# A walk along the binding face of a RelE/ParE family toxin

The feature to look at first is a tyrosine on a helical stretch of the target, where the binder sets down several greasy side chains. The target is a bacterial type II toxin-antitoxin system toxin of the RelE/ParE family, a kind of protein normally held in check by a partner antitoxin. The binder is a 92-residue minibinder. All structures and outcomes here are calculated; nothing has been measured at the bench.

Target sequence: MDLPKEARKLIGIDIKSVQYGWPQGMPLVRKLEHQLWEIRVDLGKGIARVIFTLVDCEMVLLHGFIKKSQKTPLVEMDTARRRKGNL

Starting binder sequence: GEEEESYLEVDPENGDLIIRFKGSPVFAKGKLISKEELIAGLKALLADVESLEKSKDPEIARAARKLADKIKLRLKAVEESKKETYSVFVIQ

The two are predicted to dock like this:
Amino acid sequence: MDLPKEARKLIGIDIKSVQYGWPQGMPLVRKLEHQLWEIRVDLGKGIARVIFTLVDCEMVLLHGFIKKSQKTPLVEMDTARRRKGNL
Amino acid sequence: GEEEESYLEVDPENGDLIIRFKGSPVFAKGKLISKEELIAGLKALLADVESLEKSKDPEIARAARKLADKIKLRLKAVEESKKETYSVFVIQ
Repeated sequence: MDLPKEARKLIGIDIKSVQYGWPQGMPLVRKLEHQLWEIRVDLGKGIARVIFTLVDCEMVLLHGFIKKSQKTPLVEMDTARRRKGNL
Repeated sequence: GEEEESYLEVDPENGDLIIRFKGSPVFAKGKLISKEELIAGLKALLADVESLEKSKDPEIARAARKLADKIKLRLKAVEESKKETYSVFVIQ
């Protein structure tokens, strides 16, 4: 089921702010492991999480999901790892 | 299957980047831009998030205000900096 339009827009704005500020001043970007980072977007009722990697001079957005849990579930990590490996 | 996979796309109505929960990886290329271009981009982004501060959904409005505060801090730092060229990422 798709997110509400305003929530989707907020996620896009937050991602753009990271893209304009990388690597400086982005406290909502967490390093998960080598070559994997996570943008955490506060939506009020939940946290949207977008996992990305850096390849050469490109930021590659690999996977996005919404979970209420505090930890990134292993299934989401595995999806990001698989997509990174297919680059 | 892959019924809840996510993806990113550009909203055709306003050019915003939007996550959808189906799709493929999205590539953003690194680009050098001027200080003036960065300031203009941050101001446009701030205007977009400030419109969301008016949301009837109080949780969206609160989240938008927090993000707007962060963008304002970045904008001020860039405006006060002597750095004239910035590395950013741009969606293709």

The tyrosine is target Tyr20. In the starting model, Leu38, Leu42 and Leu45 on the binder's first helix rest against it, as does Val88 on the last strand. Farther along, the binder's second helix places Arg62 and Lys66 beside target Asp42. On the other side, the binder's third strand pairs with the target strand around Met59 and Leu61. Each mutant below is compared with the reference, meaning the best design so far. The starting binder is the first reference.

Trial 1. The mutant is p.Val10Gln/p.Leu42Phe. Val10, on the first strand, has no steady target contact, while Leu42, on the first helix, lies against target Tyr20. The pair is predicted to be beneficial, and the double mutant becomes the reference. Gln10 still touches nothing on the target, and Phe42 stays on Tyr20. Nearby, binder Ile19 reaches target Phe65, and Ile60 reaches Glu6 and Leu10. An aromatic ring plausibly suits a tyrosine surface, but the two substitutions are not separated, so neither can claim the gain.

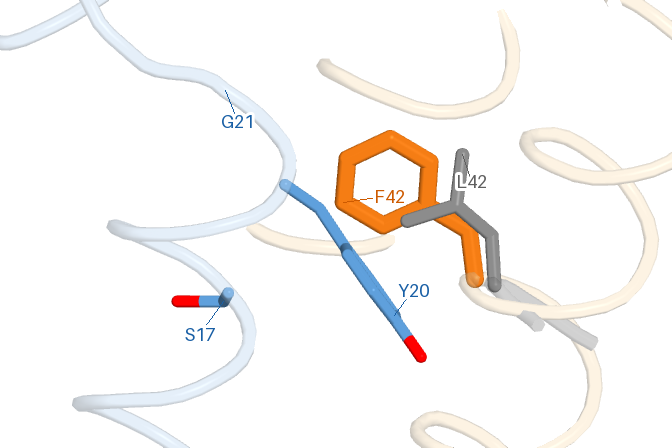
Close-up of p.Leu42Phe, with the old side chain in gray, the new one in orange and target residues Ser17, Tyr20 and Gly21 in blue. These views use one predicted model apiece and draw its polar contacts as dashes; the description keeps to bonds found in a majority of the models.

Trial 2. The substitution is p.Phe27Arg, on the third strand. Phe27 covers target Val60 and Leu87 with a large nonpolar ring. Exchanging it for arginine is predicted to be neutral, so the reference is unchanged. Arg27 keeps its hold on Val60, gives up Leu87 and forms a salt bridge with target Glu58. The new charge pair probably makes up for the lost nonpolar contact.

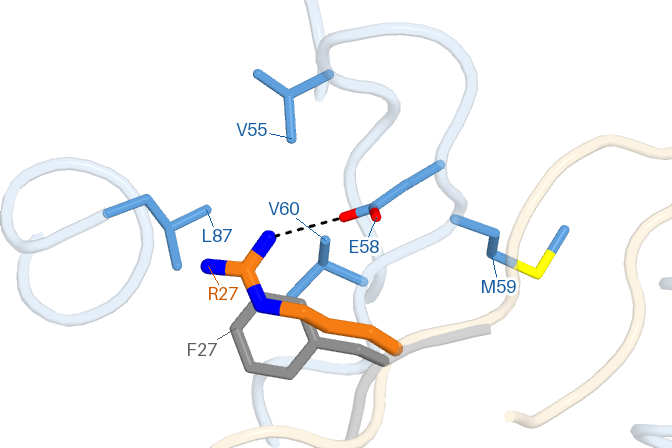
Close-up of p.Phe27Arg beside target residues Val55, Glu58, Met59, Val60 and Leu87.

Trial 3. Here the mutant is p.Ala28Pro/p.Glu59Asp. Ala28 joins the third strand to the target through a backbone-to-backbone hydrogen bond with Met59. Glu59, on the second helix, sits against target Gly44 and Lys45. Together the substitutions are predicted to be deleterious, and the reference stays. Pro28 loses the strand pairing, whereas Asp59 keeps both of its neighbors. The whole pose also shifts, and Ile19 leaves target Ile11, Gly64 and Phe65. Proline is a poor fit for paired strands, which is the likelier source of trouble, though the pair was not split.

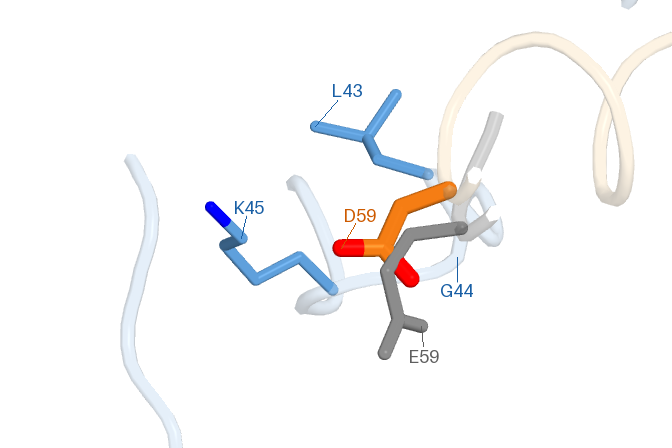
Close-up of p.Glu59Asp beside target residues Leu43, Gly44 and Lys45.

Trial 4. The substitution is p.Lys70Arg, on the second helix, where Lys70 lies along target Leu28. The mutant is predicted to be neutral and is not carried forward. Arg70 stays on Leu28 and adds a salt bridge with target Asp14, while Ile19 loses its touch on Phe65. Both side chains are long and positively charged, which may be why the exchange matters so little.

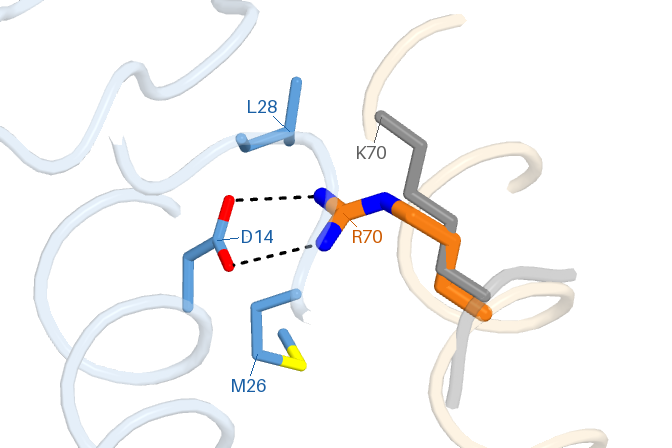
Close-up of p.Lys70Arg beside target residues Asp14, Met26 and Leu28.

Trial 5. Position 59 returns, this time alone, as p.Glu59His. The reference glutamate rests on target Gly44 and Lys45. Histidine is predicted to be neutral there, and the reference holds. His59 touches the same two residues, so the contact seems to depend little on the glutamate's negative charge.

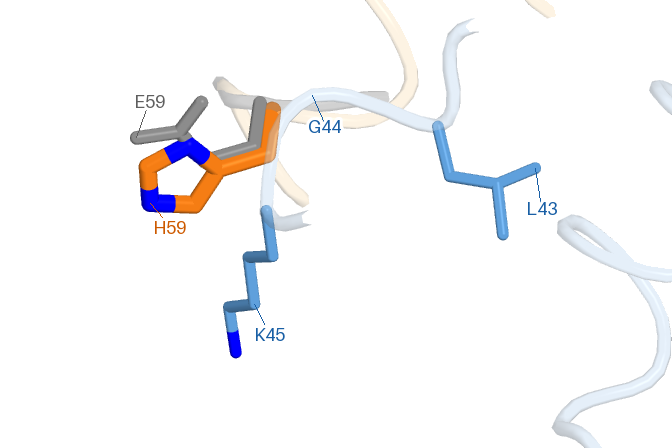
Close-up of p.Glu59His beside target residues Leu43, Gly44 and Lys45.

Trial 6. The mutant is p.Ser6Glu/p.Leu45Glu. Ser6, in the loop near the start of the chain, uses its backbone to hydrogen-bond target His63. Leu45, on the first helix, fills a patch made by target Ile13, Lys16, Ser17 and Tyr20. The combination is predicted to be strongly deleterious, and the reference remains. Glu6 has no steady target contact, and Glu45 keeps only Lys16 and Tyr20. A charged side chain is a poor match for greasy Ile13, which probably contributes, but the share owed to each substitution is unknown.

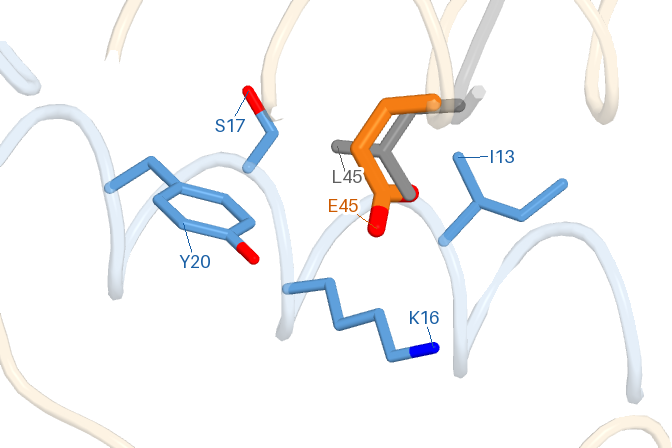
Close-up of p.Leu45Glu beside target residues Ile13, Lys16, Ser17 and Tyr20.

Trial 7. The substitution is p.Tyr7Glu, on the first strand. Tyr7 both hydrogen-bonds target Arg83 and lies against it. Replacing it is predicted to be strongly deleterious, so the reference does not move. Although glutamate's charge is opposite to arginine's, Glu7 makes no steady contact. The pose shifts, and Ile19 comes away from target Ile11, Gly64 and Phe65. Glutamate lacks the broad aromatic surface of tyrosine, and that loss may be what undoes the contact.

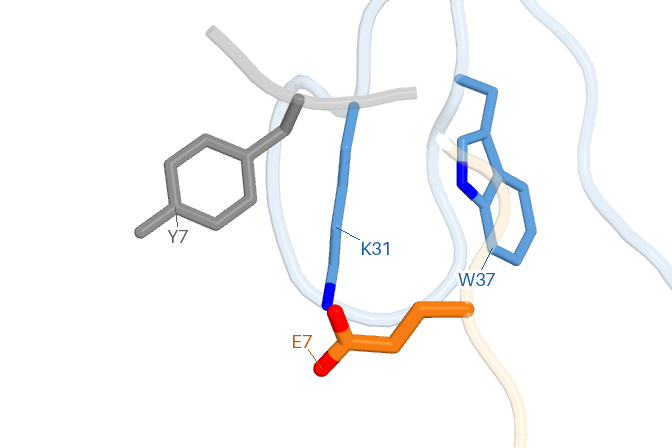
Close-up of p.Tyr7Glu, the old binder laid onto the new pose, with target residues Lys31 and Trp37.

Trial 8. Position 59 is tested again with p.Glu59Tyr, once more replacing the glutamate that sits on target Gly44 and Lys45. The result is predicted to be neutral, and the reference carries on. Tyr59 keeps both neighbors. Elsewhere, Arg62 drops its hydrogen bond to the backbone of target Gly44, and Ile19 loses Phe65. A large aromatic ring is evidently tolerated here, perhaps because it can cover the same surface.

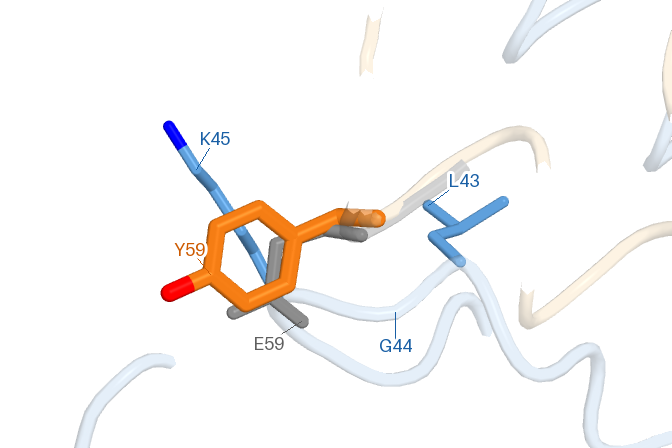
Close-up of p.Glu59Tyr beside target residues Leu43, Gly44 and Lys45.

Trial 9. The substitution is p.Glu3Arg, in the loop at the start of the binder. Glu3 lies near target Glu76, two like charges that should repel. The charge reversal is predicted to be neutral, leaving the reference in place. Arg3 escapes the repulsion but forms no steady contact of its own, so there is probably little to gain. Ile19 again loses Phe65, and Arg62 again loses the backbone of Gly44.

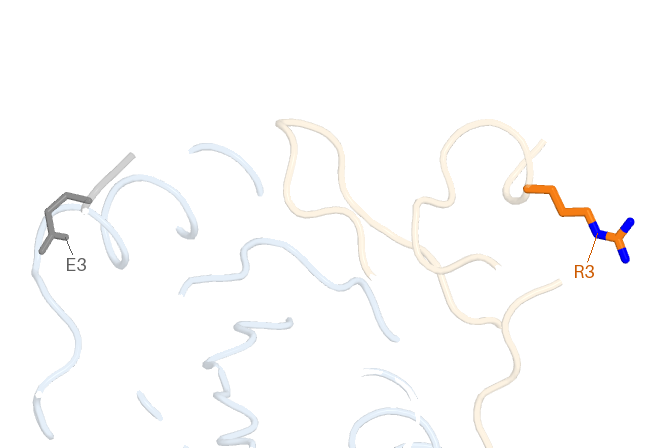
Close-up of p.Glu3Arg, the old binder laid onto the new pose, with no target residue near enough to be drawn.

Trial 10. The mutant is p.Arg62Ile/p.Phe89Leu. Arg62, on the second helix, forms a salt bridge with target Asp42 and hydrogen-bonds the backbone of Gly44. Phe89, on the last strand, pairs with target Gln19 through its backbone, and its ring covers Gln19, Trp22, Leu54, Glu58 and Met59. Together the changes are predicted to be strongly deleterious, and the reference stays. Ile62 has no steady target contact. Leu89 keeps the pairing and most of its neighbors but loses Glu58, and the pose shifts. Isoleucine cannot answer the charge of Asp42, a likely part of the cost, yet the smaller side chain at 89 could matter too.

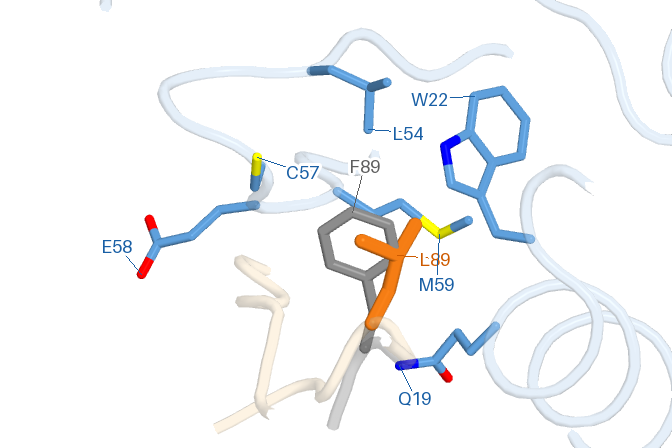
Close-up of p.Phe89Leu beside target residues Gln19, Trp22, Leu54, Cys57, Glu58 and Met59.

Trial 11. The mutant is p.Phe27Leu/p.Leu38Val. Phe27 again covers target Val60 and Leu87, and Leu38, on the first helix, lies on Tyr20. The double mutant is predicted to be deleterious and is set aside. Leu27 now touches only Glu58, and Val38 loses its steady contact with the target. Both new side chains are smaller, which probably leaves surface uncovered. Arginine at 27 was tolerated, but it brought a charge pair that leucine cannot make. The effects of 27 and 38 remain tangled.

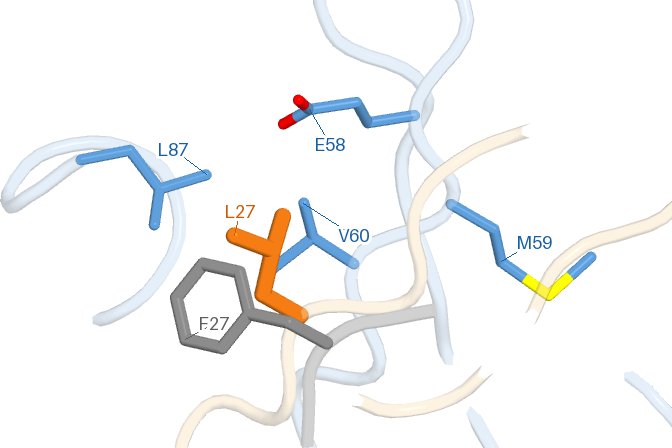
Close-up of p.Phe27Leu beside target residues Glu58, Met59, Val60 and Leu87.

Trial 12. The substitution is p.Leu17Pro, on the second strand, where Leu17 touches target Ile15 and Leu61. Proline is predicted to be neutral here, and the reference is kept. Pro17 moves to target Gly12, while the neighboring Phe21 gains Gly64. One set of modest nonpolar contacts seems to stand in for another.

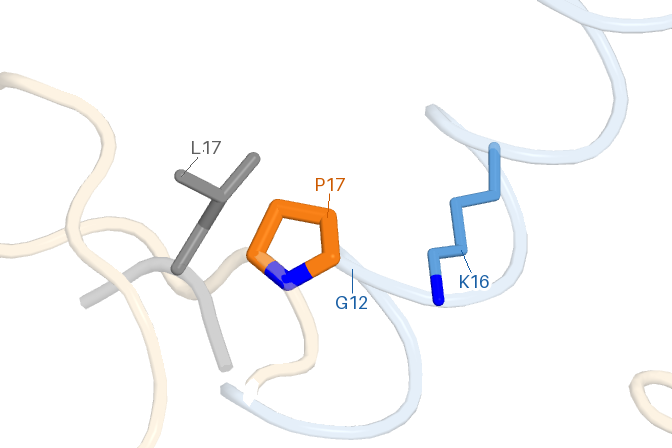
Close-up of p.Leu17Pro, the old binder laid onto the new pose, with target residues Gly12 and Lys16.

Trial 13. The substitution is p.Arg74Leu, toward the end of the second helix. The side chain of Arg74 hydrogen-bonds the backbone of target Ser17 and Gly25. Leucine is predicted to be beneficial, and this mutant becomes the reference. Leu74 itself makes only faint contact with those two residues. Nearby, Lys70 gains a salt bridge with target Asp14, and the backbone of Phe89 gains a hydrogen bond to Gln19. Because this is a single substitution, the gain belongs to it, but the contacts do not fully explain it: arginine at position 70 made the same salt bridge without benefit.

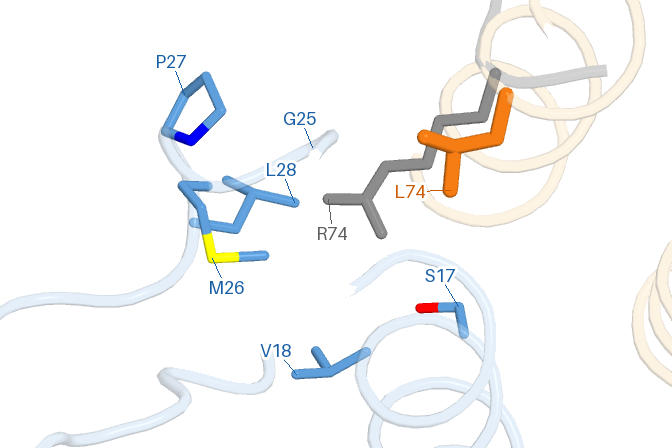
Close-up of p.Arg74Leu beside target residues Ser17, Val18, Gly25, Met26, Pro27 and Leu28.

Trial 14. The substitution is p.Leu52Met, near the end of the first helix. Leu52 lies against target Glu6, Lys9 and Leu10. The mutant is predicted to be neutral and does not replace the reference. Met52 meets the same three residues, although Asp48 loses Ile13. Both side chains are nonpolar and similar in size, which likely accounts for the even result.

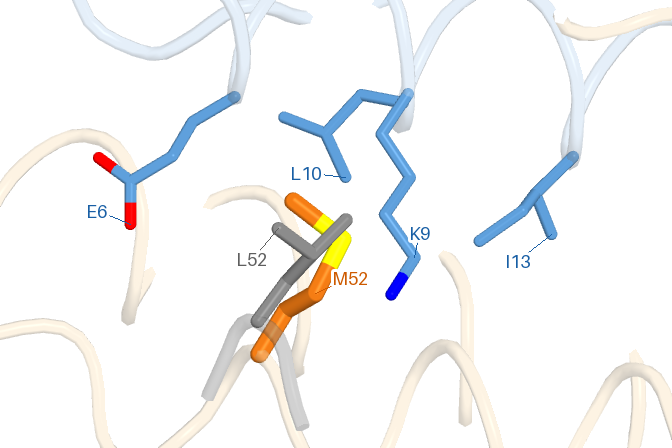
Close-up of p.Leu52Met beside target residues Glu6, Lys9, Leu10 and Ile13.

Trial 15. The substitution is p.Ile60Thr, on the second helix, where Ile60 touches target Glu6, Ala7 and Leu10. Threonine is predicted to be neutral, and the reference stands. Thr60 holds on to Glu6 only, and Val49 loses Ile13. The contacts shrink without a matching penalty, so they do not explain the outcome.

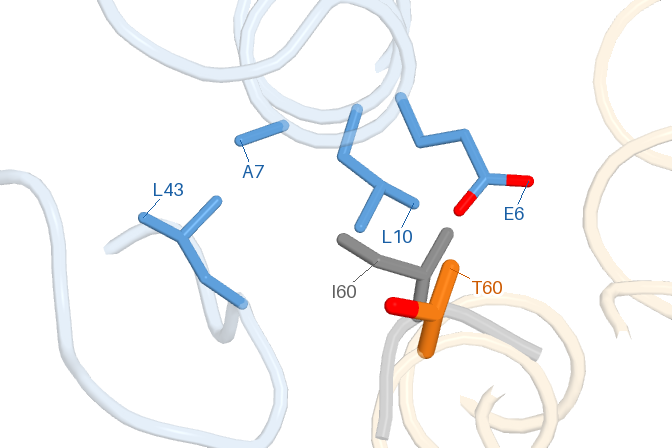
Close-up of p.Ile60Thr beside target residues Glu6, Ala7, Leu10 and Leu43.

Trial 16. Position 42 comes up again with p.Phe42Arg. In the reference, the ring of Phe42 lies on target Tyr20. Arginine is predicted to be deleterious, and the phenylalanine is retained. Arg42 trades the ring contact for a hydrogen bond to the backbone of Tyr20, and Ala63 loses Asp42. The new polar contact probably does not repay the lost aromatic, nonpolar surface.

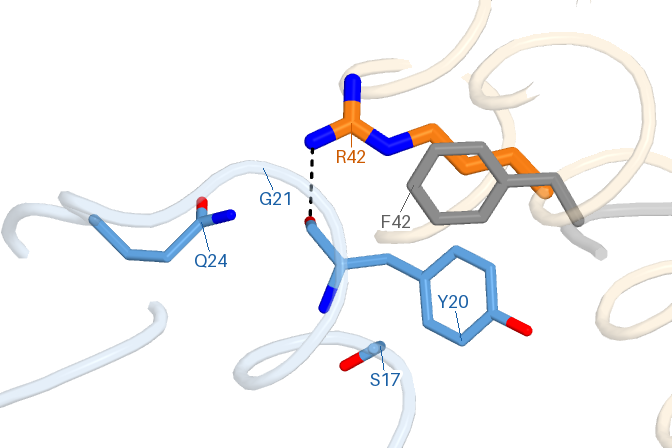
Close-up of p.Phe42Arg beside target residues Ser17, Tyr20, Gly21 and Gln24.

Trial 17. The substitution is p.Leu67Ile, on the second helix. Leu67 touches target Ile13 and Asp14. The change is predicted to be neutral, with no new reference. Ile67 keeps Asp14 and exchanges Ile13 for Leu10 and Val41. Since the two side chains have the same size and are equally nonpolar, the patch can plausibly accept either.

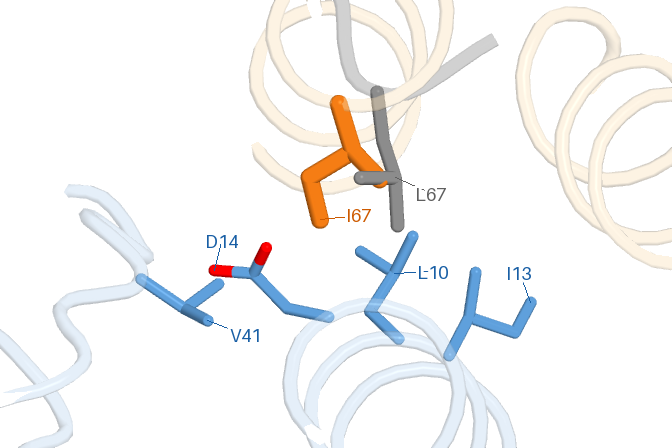
Close-up of p.Leu67Ile beside target residues Leu10, Ile13, Asp14 and Val41.

Trial 18. The substitution is p.Gly15Gln, at the start of the second strand, where Gly15 has no steady target contact. Glutamine is predicted to be beneficial, and the mutant becomes the reference. Gln15 does not touch the target steadily either. The visible change is at Ile19, which gains target Ala48, Phe65 and Ile66 and gives up Ile11. Any help must therefore be indirect, and the contacts do not show how it arises.

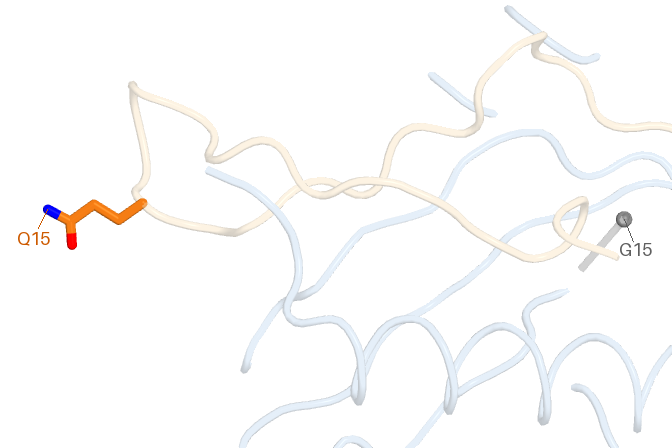
Close-up of p.Gly15Gln, the old binder laid onto the new pose, with no target residue near enough to be drawn.

The best design overall is this last reference, which carries p.Val10Gln/p.Gly15Gln/p.Leu42Phe/p.Arg74Leu. Taken together, the four substitutions are predicted to be strongly beneficial relative to the starting binder, and the modelled interface is a confident one.

Final binder sequence: GEEEESYLEQDPENQDLIIRFKGSPVFAKGKLISKEELIAGFKALLADVESLEKSKDPEIARAARKLADKIKLLLKAVEESKKETYSVFVIQ

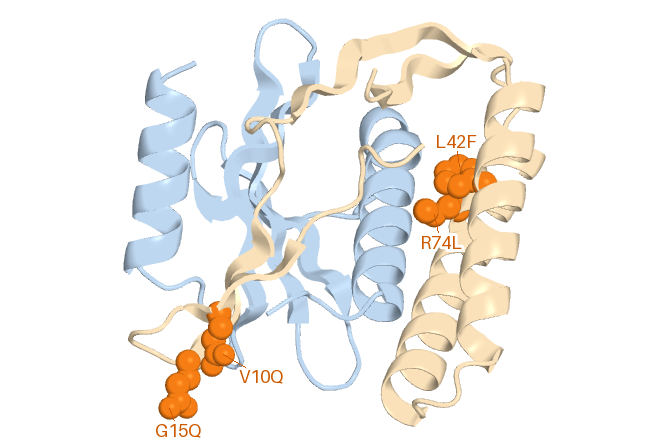
The whole final complex, with the target in pale blue, the binder in pale orange and the side chains that differ from the start shown as orange spheres.

What this target wants, as far as the predictions go, is a nonpolar surface around Tyr20 and Ile13. They favor phenylalanine over arginine at binder position 42. Leucines at 38 and 45 serve the same area, though their replacements were tested only alongside other changes. At 74, leucine is favored over arginine, even though arginine makes more definite hydrogen bonds. Position 89 holds a broad aromatic contact near Trp22 and is best left as phenylalanine until its leucine variant is tested alone.

The second need is strand pairing with the target around Cys57, Met59 and Leu61. Proline at binder position 28 is best avoided, with the caution that it was tried only in a pair. Proline at 17, by contrast, is tolerated.

Charge helps where it has a partner. Lys66 faces target Asp42 and Lys70 faces Asp14, so positive side chains suit both places. Arg62 can also serve Asp42, but its replacement was never isolated. At 27, a nonpolar ring or an arginine facing Glu58 is acceptable, while leucine is doubtful. Tyr7 should be kept on the strength of its one variant, even though its contact with Arg83 is not among those in the final model.

Other positions give more freedom. Position 59 accepts histidine or tyrosine, and 3, 52, 60 and 67 each tolerate the one change tried there. Glutamine at 15 is favored without touching the target, a reminder that a useful substitution need not sit at the interface. The main things to avoid are charge placed against the greasy Ile13 and Tyr20 patch, and the loss of large side chains that cover it.